# Mutating a nanobody against a sea cucumber V-set domain

The target is an immunoglobulin V-set domain-containing protein from the sea cucumber Holothuria leucospilota, and the binder is a 120-residue nanobody.

Target sequence: MCEHRQYLELGKSGIISCSFQEGFFGVFWFNTTNYRSEEPILHFTQSSKTGVGYTSGEYDVLENGSLVIINVTFQHETSFTVAYFQSQRDAALYYDVKVVVLGR

Starting nanobody: QVQLQESGGGSVQAGGSLRLSCVASGSISSINFMDWYRQAPGKQRELVAGITRSGRTAYGDFVKGRFTISRDNAKNTVYLQMDSLKPEDTAVYYCAALILLEDDDLGYYWGHGTQVTVSS

The two are predicted to dock like this:
Amino acid sequence: MCEHRQYLELGKSGIISCSFQEGFFGVFWFNTTNYRSEEPILHFTQSSKTGVGYTSGEYDVLENGSLVIINVTFQHETSFTVAYFQSQRDAALYYDVKVVVLGR
Amino acid sequence: QVQLQESGGGSVQAGGSLRLSCVASGSISSINFMDWYRQAPGKQRELVAGITRSGRTAYGDFVKGRFTISRDNAKNTVYLQMDSLKPEDTAVYYCAALILLEDDDLGYYWGHGTQVTVSS
């Protein structure tokens, strides 16, 4: 479960916080709500982190599945979606999070 | 439902090559992302390679240019070409995929694994 609107500070590291059950199978983060036609920016499964957003150093992911934005800019003021899998056989649960960037 | 089936594993001498395949079958609209993982006995599972729908690739640091991932979207198949194999590459290799299902939902699936054994 993730709050639908979260506030992050410009120029700092920011966390899009979620409450997922311990032992989740995987999380897939998207920097868009159009996840059906887009690729995830990163994913975290079975203790492995990967994805272009992770290897570029723009994003990270916490052990609890929350997304880290390493350096918050106004380009991050958008809607993110996480696809969350509790187990291999479960359907995904989707949470959309609108990020509001606080500056000045 | 979707199933992933790995093939191409086996035994090879150090310095040799193997080509793994992973075929996805079932109610698939598209494969969003596909990865290869490996797990040796008593070790944690680790990422070997990944390939996106658009063909972007990523590799684990230990690969050091020896492996190449590729995909054939028409066959819903991903390949792992493994060259210059070392005994420490001995493991069970698994494919995993994030798949857009025909009902417009995402599914995340793993195969059953294929054994790779590299002898010195």

Numbering runs sequentially along each chain, without an antibody scheme. The site on the target is a face of strands carrying F25, F28, F30, H43, T45, T50, F85 and Y94, bordered by a loop from Y35 to P40 and a helical stretch containing V52.

At the start, the nanobody's CDR3 lies across the target's aromatic residues, CDR1 meets target E38 and H43, and CDR2 gathers around target E39. All structures and binding outcomes here are computed predictions, and none comes from an assay.

## T to R at position 52

Binder T52, in CDR2, rests against target E39 and hydrogen-bonds to it. The mutation to R is flagged for a large predicted gain in affinity, and this variant becomes the current lead.

R52 still lies against target E39, without that hydrogen bond. Binder R56 now reaches target V52, while framework contacts with target T45, T50 and Q46 drop away. A positive side chain beside a carboxylate plausibly accounts for the gain.

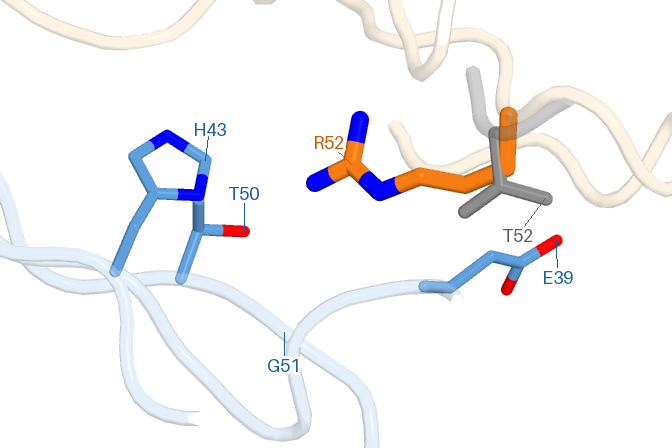
T to R at position 52 near target E39, H43 and T50, with the old side chain gray, the new one orange and target residues blue. Each close-up shows one of several predicted models, with close polar atoms joined by dashes; a bond that most other predictions lack is treated as absent in the text.

## F to L at position 33, R to T at 52, R to Y at 53, Y to S at 108

Binder F33 touches target F28, P40 and H43, while binder R52 and R53 meet target E39 and S37, respectively. Binder Y108, in CDR3, covers target F25, F28, T45 and F85. With all four mutated, binding is expected to fall sharply, so the lead stands.

S108 gives up target F25 and T45, L33 loses target F28, and Y53 only grazes target E39, to which T52 again hydrogen-bonds. Thinner coverage of the aromatic face may matter, but no single mutation can be blamed.

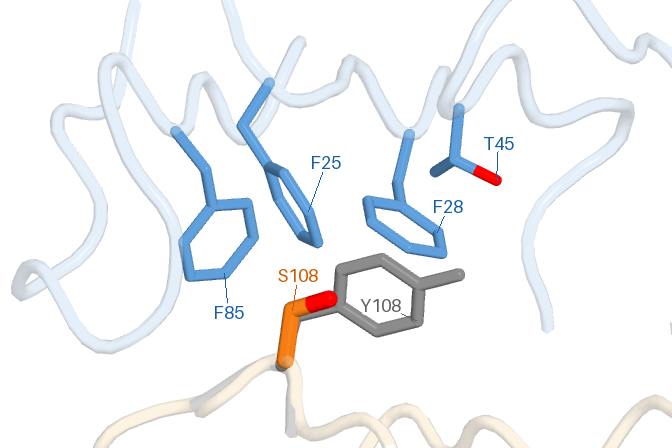
Y to S at position 108, with target F25, F28, T45 and F85.

## R to Y at position 56

Binder R56, in CDR2, leans on target V52. Should Y replace it, the target is predicted to be held about equally tightly, and the lead keeps R.

Y56 meets the same valine, and binder L47 regains target T50. Apparently either a ring or arginine's aliphatic stem can supply the valine contact.

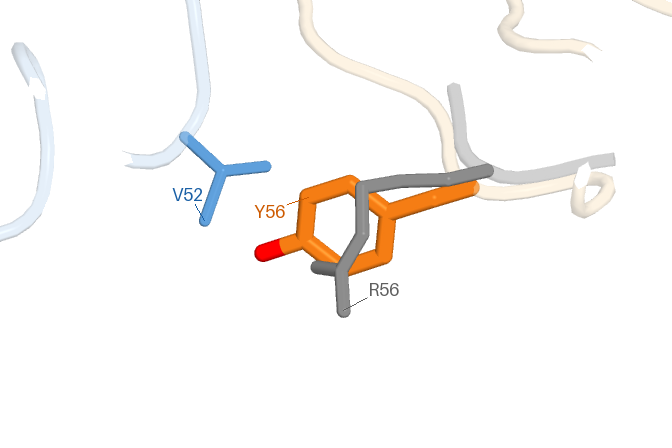
R to Y at position 56, beside target V52.

## Y to V at position 108

Binder Y108 spreads its ring over target F25, F28, T45 and F85. Grafting V onto the current lead here greatly loosens its modelled grip, and Y stays.

The variant has no reliable placement on the target, so there are no new contacts to read. Valine is hydrophobic, but probably too short to span three phenylalanines.

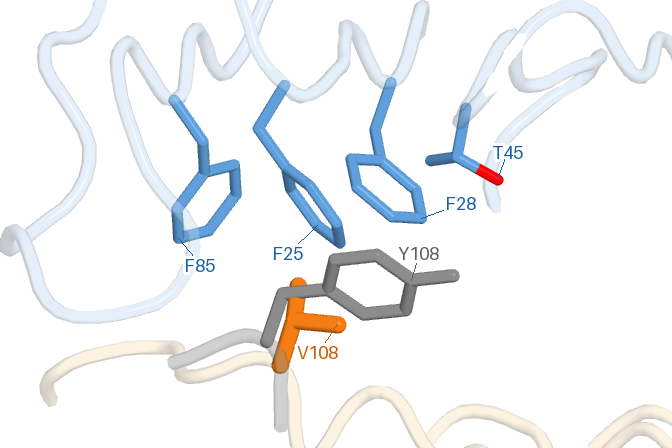
Y to V at position 108, with target F25, F28, T45 and F85.

## Y to R at position 108

The same binder tyrosine, on the target's phenylalanine cluster, now becomes R. This variant is computed to bind far less strongly than the current lead and is dropped.

No dependable binding geometry emerges. Arginine has the reach that valine lacks, but it would presumably bring a charge onto a largely nonpolar surface, with no aromatic ring to cover it.

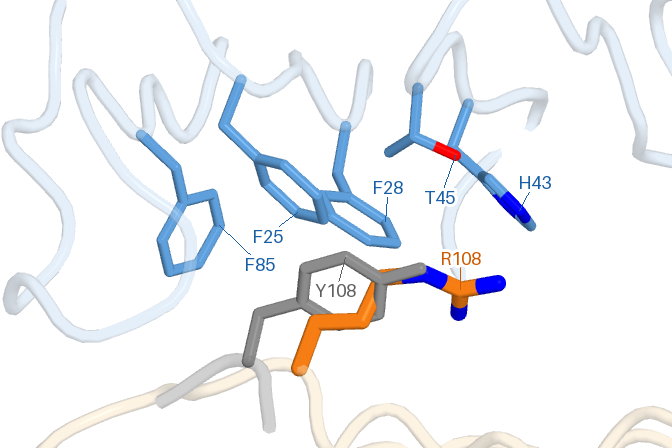
Y to R at position 108, with target F25, F28, H43, T45 and F85.

## F to L at position 33, S to G at 54, L to Y at 98, Y to R at 108

Binder S54 hydrogen-bonds to target E39, and binder L98, in CDR3, nestles against target F28, P40 and F85. Binder F33 and Y108 also touch target F28. The four mutations together are flagged for a large predicted loss of affinity, and none is kept.

The modelled complex is too uncertain to interpret. R at 108 is very damaging alone and could suffice, so we learn little about the other three.

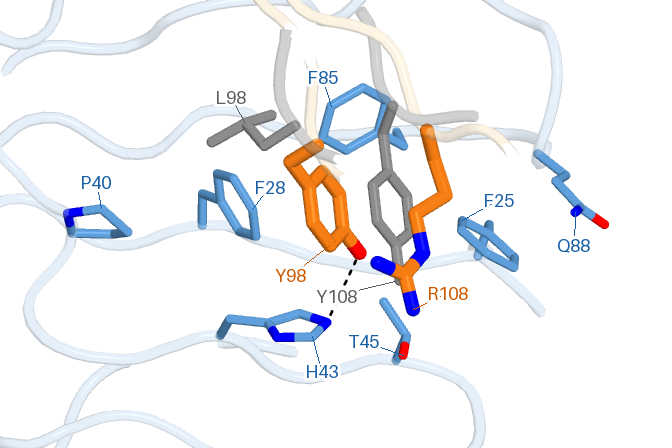
Y to R at position 108 and L to Y at position 98, with target residues including F25, F28, P40 and F85.

## S to H at position 54, R to H at 56, L to I at 98, Y to I at 108

Binder S54 and R56 contact target E39 and V52, respectively, while binder L98 and Y108 share target F28 and F85. For this combination, binding is expected to drop steeply, leaving the lead unchanged.

The nanobody cannot be placed with confidence. Losing the ring at 108 fits the earlier losses, though the two histidines or the altered branching at 98 may contribute.

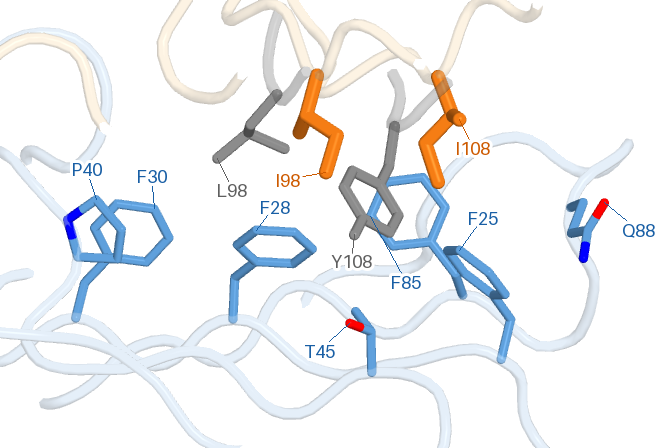
Y to I at position 108 and L to I at position 98, with target residues including F25, F28, F30 and F85.

## R to S at position 53, R to Y at 56, A to N at 58, Y to W at 108

Binder R53 touches target S37, binder R56 touches target V52, and binder A58 has no steady partner. Binder Y108 sits on the phenylalanine cluster. Should all four mutations be adopted, the target is predicted to be held more tightly, and the variant becomes the current lead.

S53 hydrogen-bonds to target E39 as binder S54 loses a bond to it. N58 adds a hydrogen bond to target T50, which binder L47 also touches again. Y56 and W108 keep their predecessors' partners. The new polar contacts and the broader indole ring are both plausible contributors, but this variant cannot separate them.

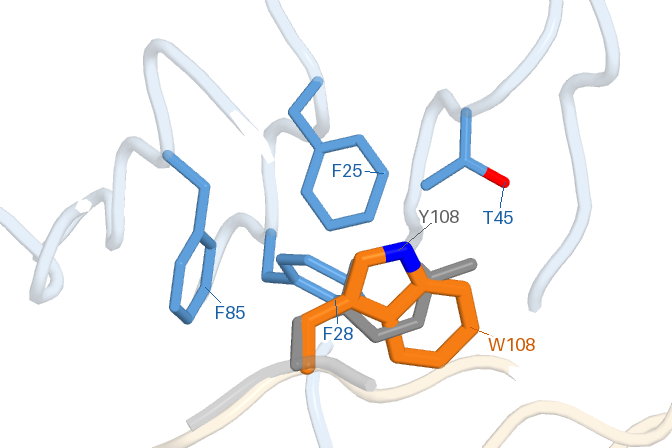
Y to W at position 108, with target F25, F28, T45 and F85.

## D to E at position 35, L to F at 98, L to P at 100, D to M at 104

Binder D35 hydrogen-bonds to target H43, and binder L98 touches target F28, P40 and F85. Binder L100 and D104 lie against target R36, with D104 also making a backbone hydrogen bond. Grafting these mutations onto the current lead severely weakens its predicted grip, so they are discarded.

There is no trustworthy structure to explain the loss. Proline could distort CDR3, and the larger residues at 35 and 98 could crowd their partners.

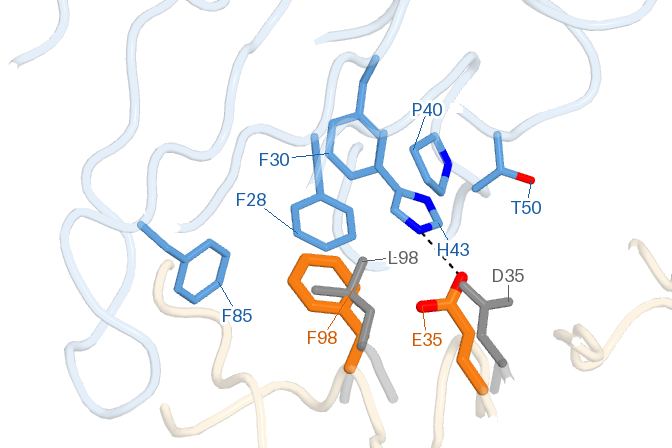
L to F at position 98 and D to E at position 35, with target residues including F28, P40, H43 and F85.

## W to F at position 108

Binder W108 covers target F25, F28, T45 and F85. With F in its place, the variant is computed to bind less strongly than the current lead, and W stays.

F108 reaches the same residues, and binder S54 and Y56 even gain hydrogen bonds to target E39 and T55, respectively. The contacts alone therefore don't explain the loss. The larger indole probably buries more of the same patch.

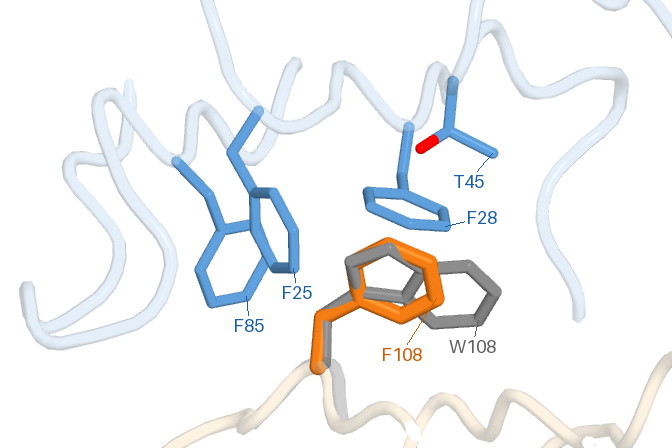
W to F at position 108, with target F25, F28, T45 and F85.

## R to T at position 52

In the current lead, binder R52 lies along target E39 and forms a salt bridge with it. Reverting to T is flagged for a predicted loss of affinity, so R is retained.

T52 touches and hydrogen-bonds to target E39, and binder S54 recovers its bond there too. These neutral partners apparently don't make up for the charge pair. Arginine is now favored over threonine in two backgrounds.

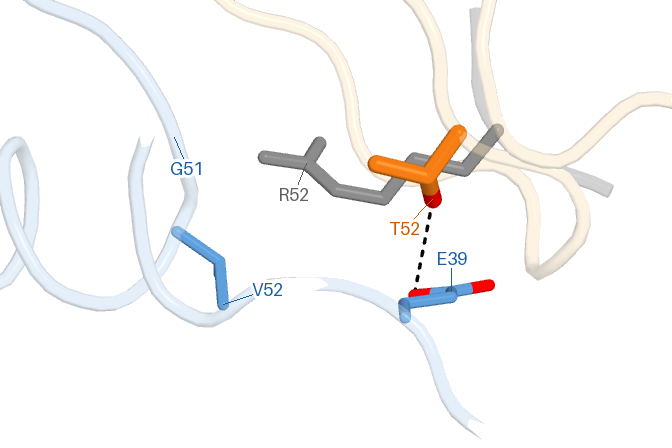
R to T at position 52, with target E39, G51 and V52.

## D to E at position 104

Binder D104 rests against target R36 and makes a backbone hydrogen bond to it. With E here, binding is expected to hold roughly steady, and the lead keeps D.

E104 preserves the backbone bond but loses the packing. Since the charge is also unchanged, the exact length of this acidic side chain seems to matter little.

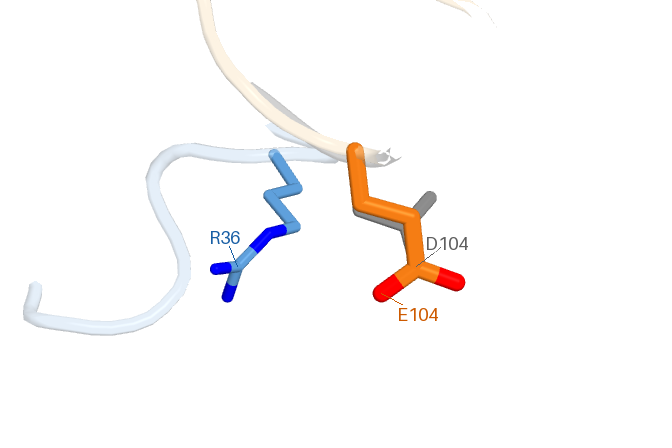
D to E at position 104, beside target R36.

## F to L at position 33

Binder F33, in CDR1, touches target F28, P40 and H43. Should L be adopted on its own, the target is predicted to be held more tightly, and this variant becomes the current lead.

L33 keeps target P40 and H43 but lets go of F28, while binder S54 regains a hydrogen bond to target E39. Perhaps the smaller side chain lets CDR2 settle better against the target loop. The same mutation appears in two earlier combinations that fare badly, where its companions or the different background presumably hide any benefit.

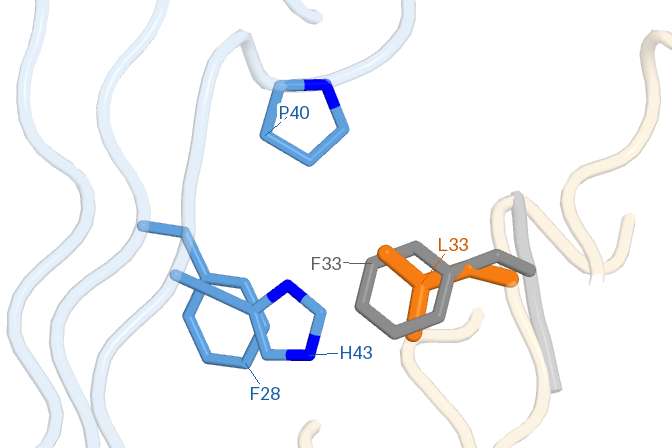
F to L at position 33, with target F28, P40 and H43.

## L to F at position 98

Binder L98 fits among target F28, P40 and F85. Putting F into the current lead here loosens its modelled grip considerably, and L stays.

F98 keeps target F28 and F85 and trades P40 for F30, and binder W110 picks up target Q88. However, binder R52 loses its salt bridge to target E39, binder L100 leaves target R36, and binder D105 loses its hydrogen bond to target Y94. Such scattered losses suggest that the extra bulk shifts the whole interface.

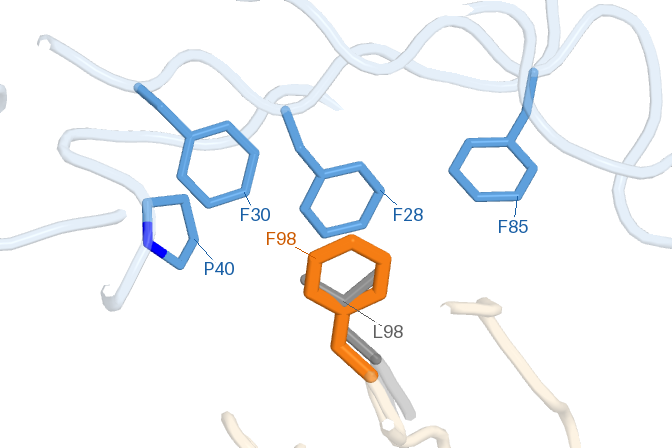
L to F at position 98, with target F28, F30, P40 and F85.

## Y to T at position 56

Binder Y56 lies against target V52. The variant with T is computed to bind about as strongly as the current lead, which keeps Y.

T56 only brushes the valine, and binder S53 loses a backbone hydrogen bond to target E39. With R and Y also performing alike, this contact probably contributes little.

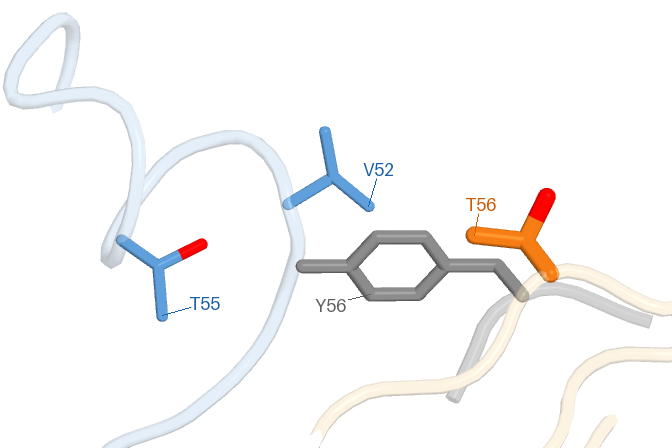
Y to T at position 56, with target V52 and T55.

## L to Y at position 98

Binder L98, against target F28, P40 and F85, now becomes Y with no accompanying mutation. The change is flagged for a large predicted loss of affinity and is not kept.

No convincing bound arrangement is found. As with phenylalanine, the ring is probably too bulky, and tyrosine adds a hydroxyl that would be costly to bury.

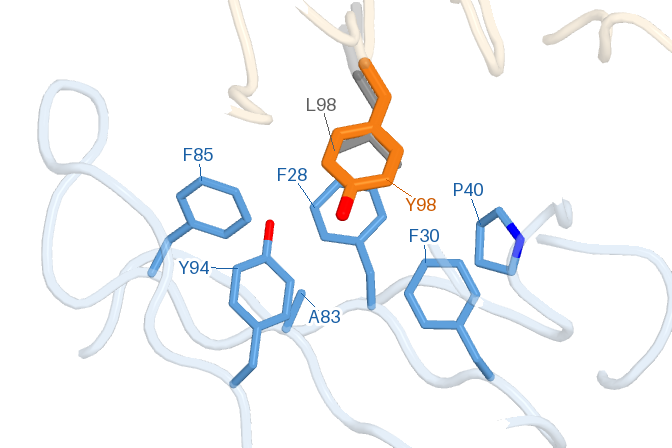
L to Y at position 98, with target F28, F30, P40, A83, F85 and Y94.

## The overall best design

The best design carries L33, R52, S53, Y56, N58 and W108 in place of the starting residues. It is predicted to bind far better than the starting nanobody, with a confidently modelled interface.

Final sequence: QVQLQESGGGSVQAGGSLRLSCVASGSISSINLMDWYRQAPGKQRELVAGIRSSGYTNYGDFVKGRFTISRDNAKNTVYLQMDSLKPEDTAVYYCAALILLEDDDLGWYWGHGTQVTVSS

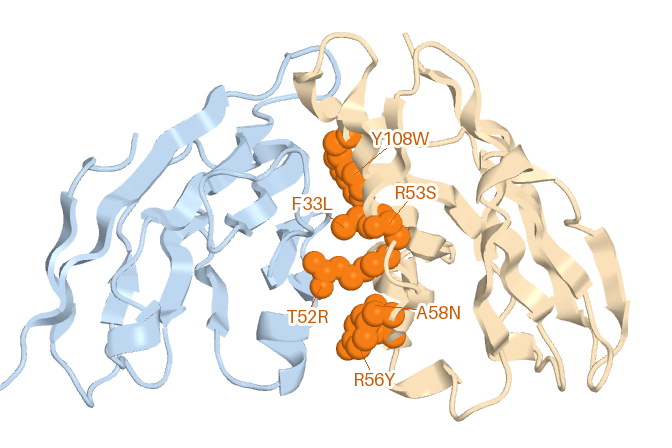
The whole final complex, with the target pale blue, the binder pale orange and side chains that differ from the start as orange spheres.

## What this target wants from a binder

The predictions favor a broad aromatic ring at binder position 108, over target F25, F28, T45 and F85. W does better than F, while V and R fall far below Y. Nearby, they favor leucine at binder positions 98 and 33, both against target P40, so an aromatic target surface does not call for rings everywhere.

Around target E39, they favor arginine at binder position 52, accompanied in the best design by hydrogen-bonding serines at 53 and 54. That design also pairs binder N58 with target T50, binder D35 with target H43, and binder D105 and L106 with target Y94, though none of these serines or supporting residues is tested alone. Binder position 56 tolerates R, Y or T, and 104 accepts either acid.

The changes to avoid, by these predictions, are a small or charged residue at 108, an aromatic ring at 98, and giving up the positive charge at 52.